Interviewer: We start with a nanobody designed against the flagellar protein FliS from Uliginosibacterium.

The target sequence: MSELENQQADALQISSELARCLIALNVDWSNHTELRKLAREALSYKSEQIGQHLQATDFEAHARLKFYGLVALMFQTMEEGAQEGEHIHGTELWKAVARALWAEKEAAAK

The starting binder: EVQLVESGGGVVQPGGSLRLSCAASGFSIRKSFLYWYRQAAGIERELIASITMLGNPNYVDSVKGRFTISRDNSENTMYLQMNSLRAEDTGLYYCTAFYFNLSPRRGIGISFYWGQGTLVTVSS

The predicted pose of the binder on its target:
Amino acid sequence: MSELENQQADALQISSELARCLIALNVDWSNHTELRKLAREALSYKSEQIGQHLQATDFEAHARLKFYGLVALMFQTMEEGAQEGEHIHGTELWKAVARALWAEKEAAAK
Amino acid sequence: EVQLVESGGGVVQPGGSLRLSCAASGFSIRKSFLYWYRQAAGIERELIASITMLGNPNYVDSVKGRFTISRDNSENTMYLQMNSLRAEDTGLYYCTAFYFNLSPRRGIGISFYWGQGTLVTVSS
């Protein structure tokens, strides 16, 4: 398989896992405001806070950790695709999450 | 077998420099958040630096401006460049990885791996 074909498969799997995380977090991905709040968390989350969430026993804390990891994988996949001149995309849910992330990145840059 | 192996520790004078390495095997650091901890005698292990999968570093105040964490995904290795070393930096330095395993059958899993440590001694 080419590197780009592997990246496309990863994007679809990441989209599926994002859907599972959002369901677990009771976040409606069609609600841009809710997505932006979660996106802000994922962009501002510091690595030392990960240790705190690993010690937590609740379902929501673990779903948040998975979401933060998925966002990082999402950016990594898009960056690798862009280095090869391609725009790697997942599902409509992926695009909604990406739009929320970009909106929060723009807001933070001001 | 999963392993994290630290190297690069040693004895150095105050003001000196060391570069620590953390070589990973059995998993990809590409899909990991990576950390350096240190432990001085009689003190709890403390997080000192971290780096996300996107390459965003973070440091505790006591090492900011002196230490630089970096990652080389192609070599499956993380580094800690330590400059302007002080006696208080003496301790056992551990690398750790918070690995996200993206499996077609099991979805996303989370694993946390530790190294055995490398000793840094800063003394006259």

How does it sit on the target?

Designer: It has no reliably predicted position. All the structures and binding outcomes here are computed, and none is measured. Residues are numbered sequentially along each chain, without an antibody numbering scheme.

Interviewer: The first step is P57T, in the binder's CDR2. What is the verdict?

Designer: Beneficial, by prediction, and it becomes the best design so far. The binder now takes a defined position, although T57 makes no lasting contact with the target. Proline restricts the backbone, so replacing it may let the loop arrange its other residues better, but that is an inference.

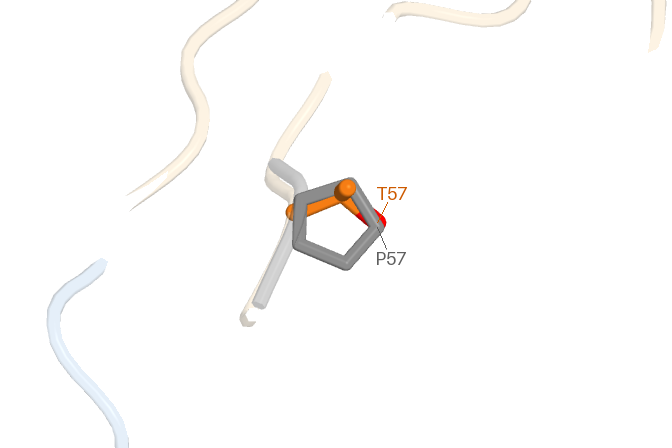
P57T, with the old binder laid onto the new pose, the old side chain gray and the new one orange; target residues, blue in close-ups, are too distant to appear here. Only one of the repeated predictions is pictured each time, with dashes for its possible hydrogen bonds; the description keeps to bonds found in a majority of the models.

Interviewer: Tell me plainly whether M53V, also in CDR2, helps or harms binding.

Designer: It is predicted to harm it badly, so M53 stays. The methionine lies against G69 and A72 on a target helix, and with valine the binder can no longer be placed reliably. Those small residues probably leave a hollow that a long, flexible side chain can reach and a short, branched one cannot.

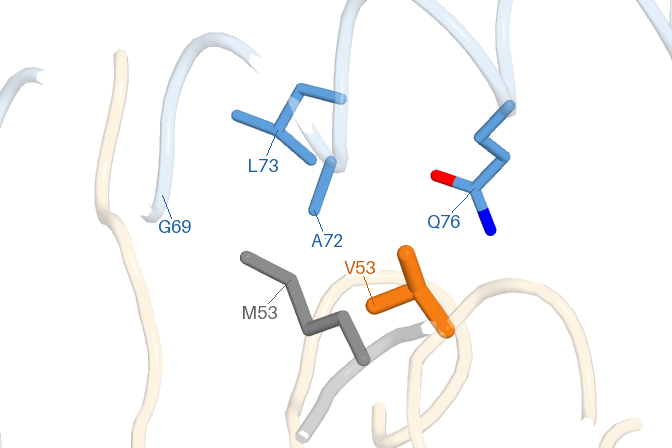
M53V, with target residues G69, A72, L73 and Q76.

Interviewer: I need a binder at least as good as the best design so far. Does S50I clear that bar?

Designer: No, it is predicted to fall far short. The binder's S50, in CDR2, only grazes target S47 and I50, and isoleucine leaves the pose uncertain. There may be too little room for a larger, nonpolar side chain. Serine is kept.

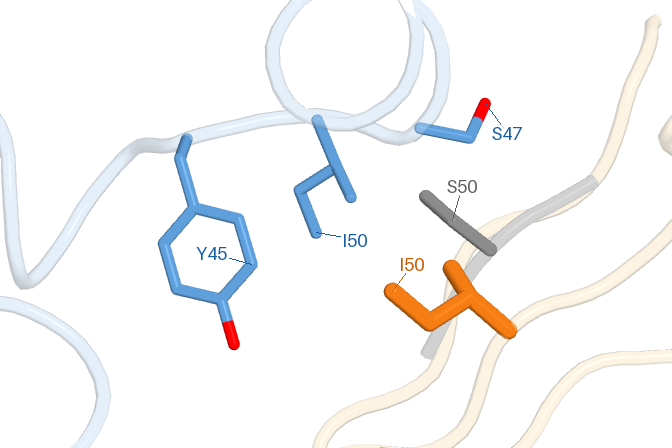
The binder's S50I, with target residues Y45, S47 and I50.

Interviewer: What is the verdict on L54W, N58D and P104H together?

Designer: Detrimental in the prediction, and none is kept. In CDR2, the binder's L54 rests on target A72 and F75, while N58 hydrogen-bonds to the backbone of target Y45 and lies against K46 and S47. In CDR3, P104 just brushes target Q13. The variant has no dependable pose. Tryptophan may be too bulky, or aspartate's charge unwelcome, but the mutations cannot be judged separately.

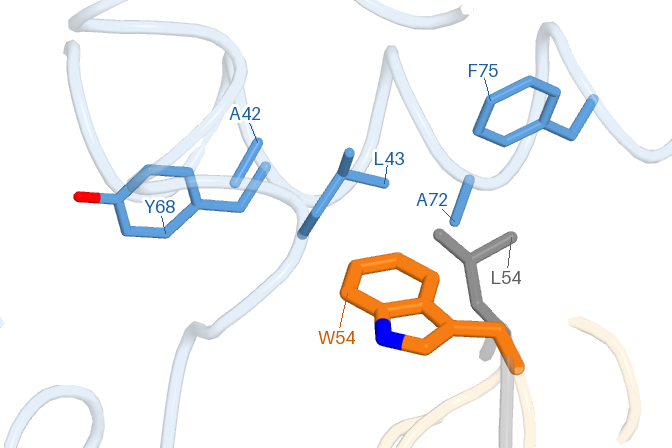
The binder's L54W, with target residues A42, L43, Y68, A72 and F75.

Interviewer: Does F33T, in CDR1, help or harm?

Designer: It harms predicted binding and is dropped. The F33 ring sits against target Y45, L65 and Y68, and with threonine the binder's placement becomes unclear. A small, polar side chain is probably a poor partner for that aromatic and aliphatic patch.

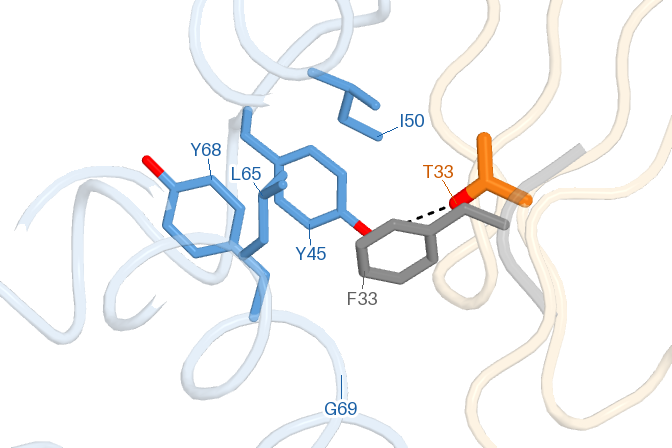
F33T, with target residues Y45, I50, L65, Y68 and G69.

Interviewer: Does N58Y at least match the best design so far?

Designer: Yes, and it is predicted to surpass it by a wide margin, so it is carried forward. Asparagine's hydrogen bond to the target Y45 backbone and its packing against K46 and S47 give way to tyrosine lying against E48, further along the same target loop.

New hydrogen bonds also appear, from binder Y35 to target S47, from binder S50 to the S47 backbone, and from binder N56 to the Y45 backbone. Binder F98 loses contact with target L54. The benefit may come from seating the whole target loop better, as well as from the ring itself.

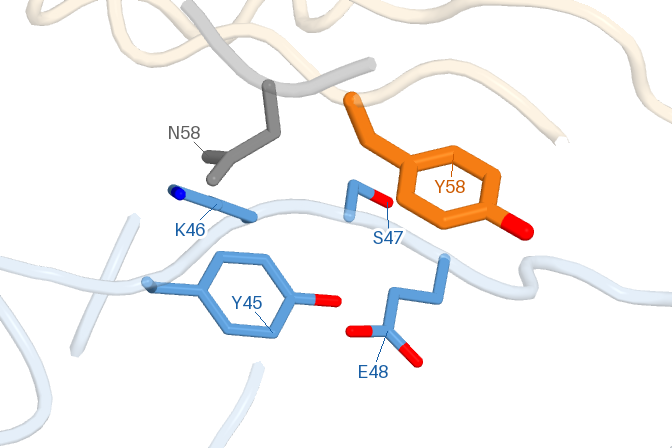
N58Y, with target residues Y45, K46, S47 and E48.

Interviewer: The next step combines F33I in CDR1 with F98V and F112L in CDR3. Your verdict?

Designer: Beneficial, as modelled, and all three join the best design so far. F33 lies against target Y45 and L65, whereas I33 only skims those and S47. Position 98 moves from target L65 to I50. L112 keeps the phenylalanine's contact with target I50 and adds target L54. Smaller aliphatic side chains may fit this hydrophobic surface more comfortably than three rings, though no single mutation can take the credit.

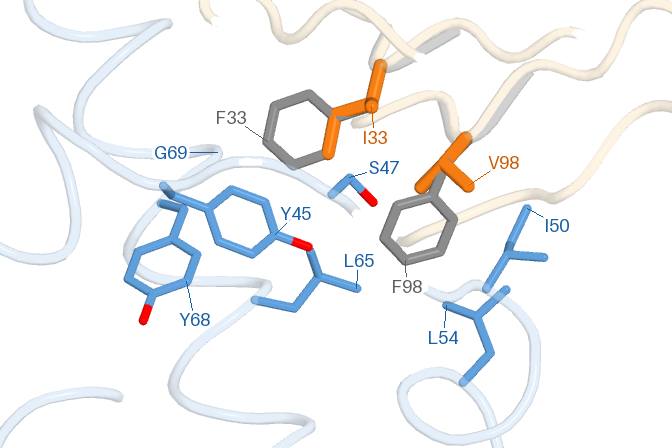
F33I and F98V, with target residues Y45, S47, I50, L54, L65, Y68 and G69.

Interviewer: Plainly, does R30S help or harm?

Designer: Neither, really. Predicted binding is about the same, and R30 stays. This CDR1 arginine leans on target Q76 and forms salt bridges with E79 and E80. Serine loses those contacts but keeps the hydrogen bond from its backbone to Q76. Salt bridges often add little when water competes for the charges, which may be the case here.

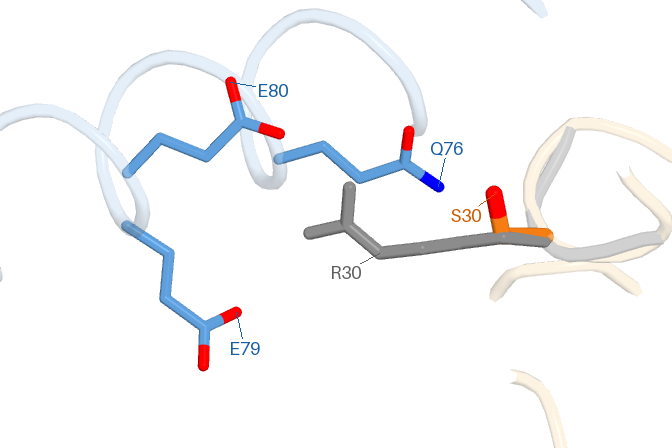
R30S, with target residues Q76, E79 and E80.

Interviewer: Does Y58E clear the bar set by the best design so far?

Designer: No, its predicted binding falls short, so Y58 remains. Glutamate gives up the packing against target E48 and only grazes K46 and S47. Binder I33 and S50 gain contacts, but Y35 loses its hydrogen bond to target S47, and the framework residues Y37 and L47 come away from target I50 and E48. Replacing the ring with a negative charge near E48 plausibly shifts how the loop is held.

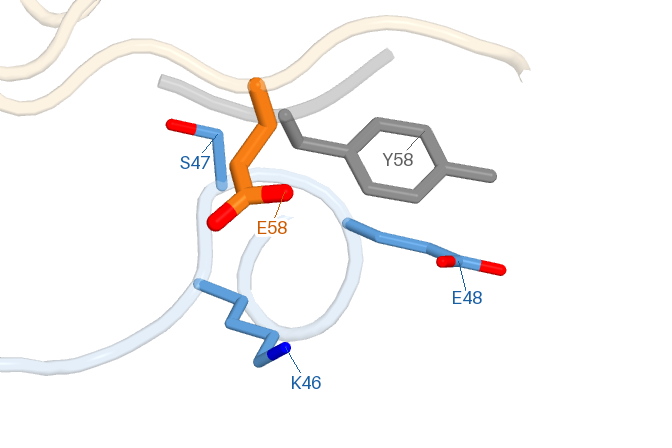
Y58E, with target residues K46, S47 and E48.

Interviewer: And the verdict on N56T, Y58E and I108L in one step?

Designer: Strongly detrimental, by prediction, so the set is dropped. Binder N56 hydrogen-bonds to the backbone of target L43 and Y45, while threonine holds no steady contact. E58 now lies against target K46 and hydrogen-bonds to S47, but the same Y35, Y37 and L47 contacts disappear, despite gains at binder R30 and I33. In CDR3, L108 keeps isoleucine's packing against target E17, K66 and L70, without its backbone hydrogen bond to E17. Since Y58E alone costs less, one or both of the other mutations probably add to the damage.

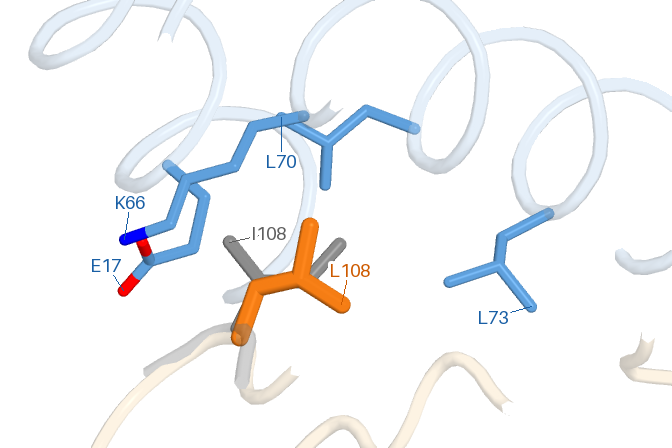
I108L, with target residues E17, K66, L70 and L73.

Interviewer: Is I33L a help or a harm?

Designer: A large predicted harm, and I33 is retained. Isoleucine lightly touches target Y45, S47 and L65. Leucine brushes only L65, while binder V98 gains contact with target L54. Such small changes do not explain so large a loss, though side-chain shape may matter, since these two differ only in where they branch.

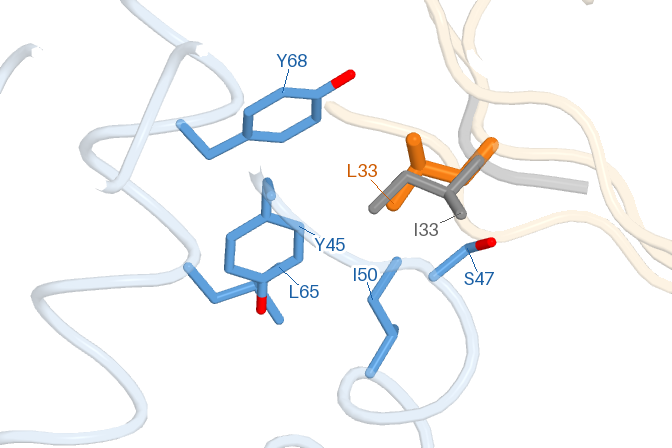
I33L, with target residues Y45, S47, I50, L65 and Y68.

Interviewer: Is S103H, in CDR3, at least as good as the best design so far?

Designer: Yes, it roughly matches it in the prediction, but without a gain S103 stays. Both residues hydrogen-bond to target Q13 through their backbone, which probably explains why the side chain makes little difference.

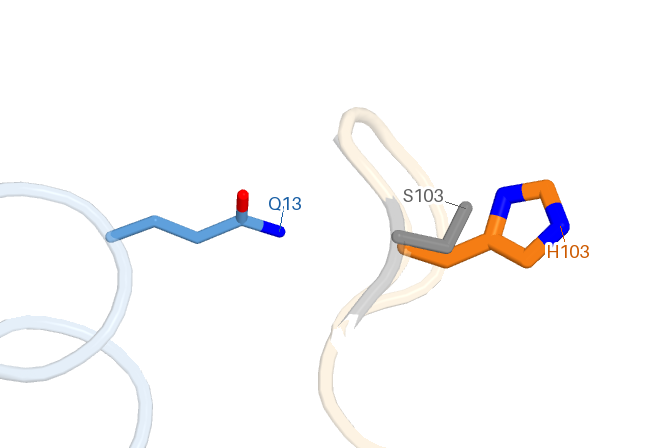
S103H, with target residue Q13.

Interviewer: What is the verdict on I33T, F100E and L112Y together?

Designer: Heavily detrimental, as computed, and none is carried forward. Beforehand, binder I33 skims target Y45, S47 and L65, F100 covers target L65 and G69, and L112 meets target I50 and L54. Afterwards there is no trustworthy pose. Bringing a charge and two hydroxyl groups to a largely nonpolar surface is a likely cause, but each mutation's share is unknown.

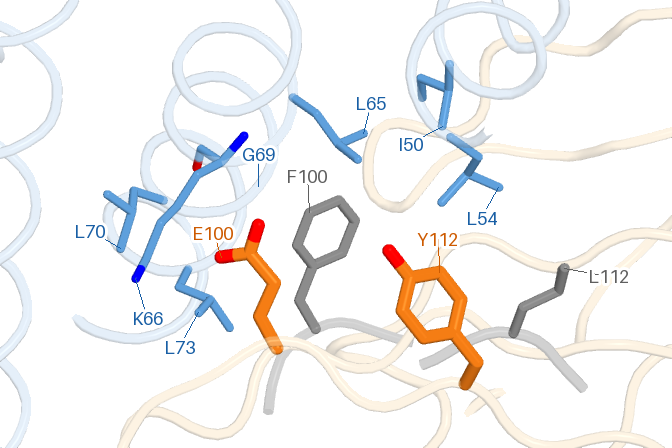
F100E and L112Y, with target residues I50, L54, L65, K66, G69, L70 and L73.

Interviewer: Tell me whether P104N helps or harms.

Designer: Neither, according to the prediction, so proline stays. Its glancing contact with target Q13 becomes a hydrogen bond from the asparagine's backbone. Binder L102 gains a backbone hydrogen bond to Q13 and packing against target L73, and binder R105 forms a salt bridge with target D10. Meanwhile, binder S103 and I108 lose their backbone hydrogen bonds to target Q13 and E17. The gains and losses appear to cancel.

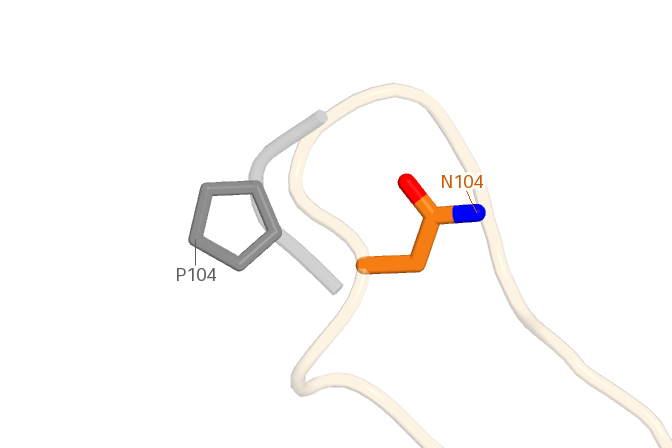
P104N, with the old binder laid onto the new pose and no target residue near enough to draw.

Interviewer: Does P104I clear the bar?

Designer: Yes, it is predicted to come out about level, and the best design so far is unchanged. Like proline, isoleucine scarcely reaches target Q13, so its extra hydrophobic surface probably has little to bury against.

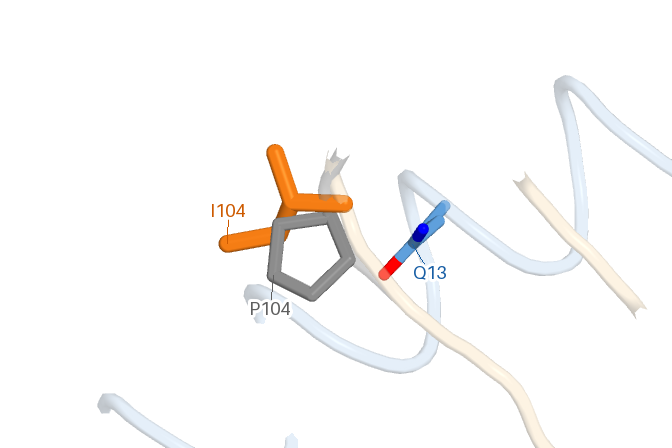
P104I, with target residue Q13.

Interviewer: Your verdict on L102Y, in the same loop?

Designer: Very detrimental to predicted binding, so L102 is kept. Leucine fits against target Q13 and I14, while tyrosine retains only Q13. The backbone hydrogen bonds from binder S103 to target Q13 and from binder I108 to target E17 also go. The larger ring may push this stretch of CDR3 out of place on the helix.

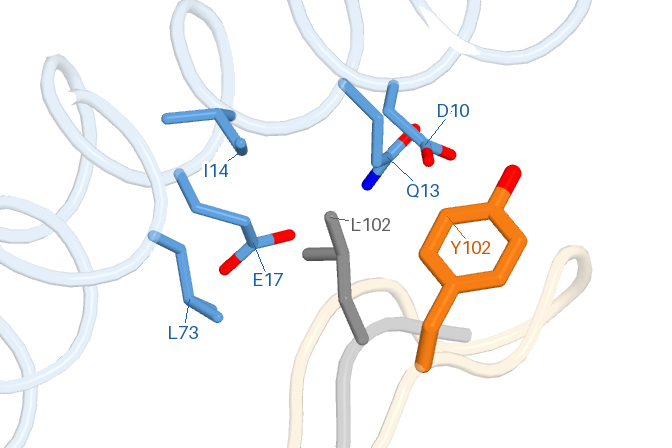
L102Y, with target residues D10, Q13, I14, E17 and L73.

Interviewer: Does P104A help or harm?

Designer: Neither, really, as modelled, and P104 remains. Alanine makes the same faint contact with target Q13. Together with asparagine and isoleucine, it suggests that the interface depends little on this side chain.

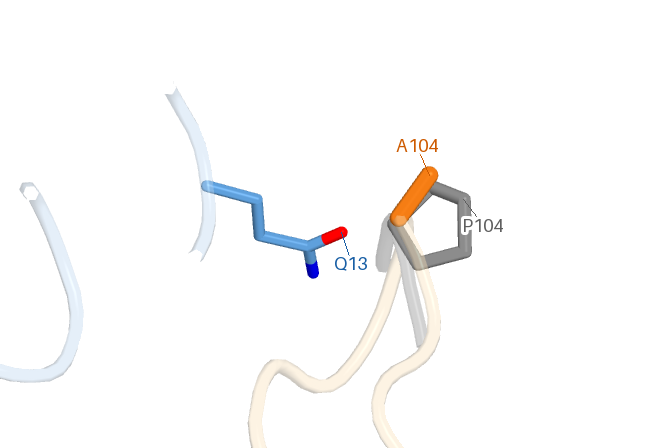
P104A, with target residue Q13.

Interviewer: Which design is best overall?

Designer: The one carrying F33I, P57T, N58Y, F98V and F112L. It is predicted to bind far better than the start, with a confidently modelled interface.

Its sequence: EVQLVESGGGVVQPGGSLRLSCAASGFSIRKSILYWYRQAAGIERELIASITMLGNTYYVDSVKGRFTISRDNSENTMYLQMNSLRAEDTGLYYCTAVYFNLSPRRGIGISLYWGQGTLVTVSS

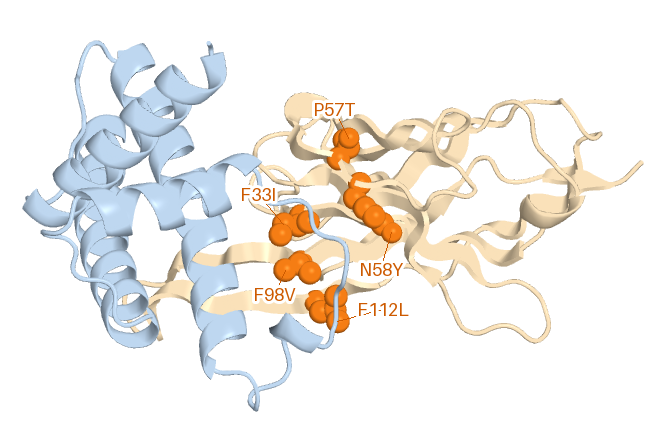
The whole final complex, with the target pale blue, the binder pale orange and the side chains that differ from the start as orange spheres.

Interviewer: So what does this target want from a binder?

Designer: The predictions favor closely fitted hydrophobic side chains on its helices. Binder M53 and L54 sit around target A72, F100 covers L65 and G69, L102 meets Q13 and I14, and I108 and I110 lie around K66. Isoleucine, valine and leucine at binder positions 33, 98 and 112 are favored as a set over three phenylalanines.

For the target loop from Y45 to I50, they favor tyrosine at binder position 58, supported by hydrogen bonds from Y35, a small S50 and N56, and by framework packing from Y37 and L47. Threonine is preferred to proline at 57. Binder positions 30, 103 and 104 tolerate the single mutations tried.

They argue against valine at 53, isoleucine at 50, glutamate at 58, tyrosine at 102 and added polarity on the hydrophobic face. Even leucine for isoleucine at 33 is strongly disfavored, so a side chain needs the shape to fit as well as suitable chemistry.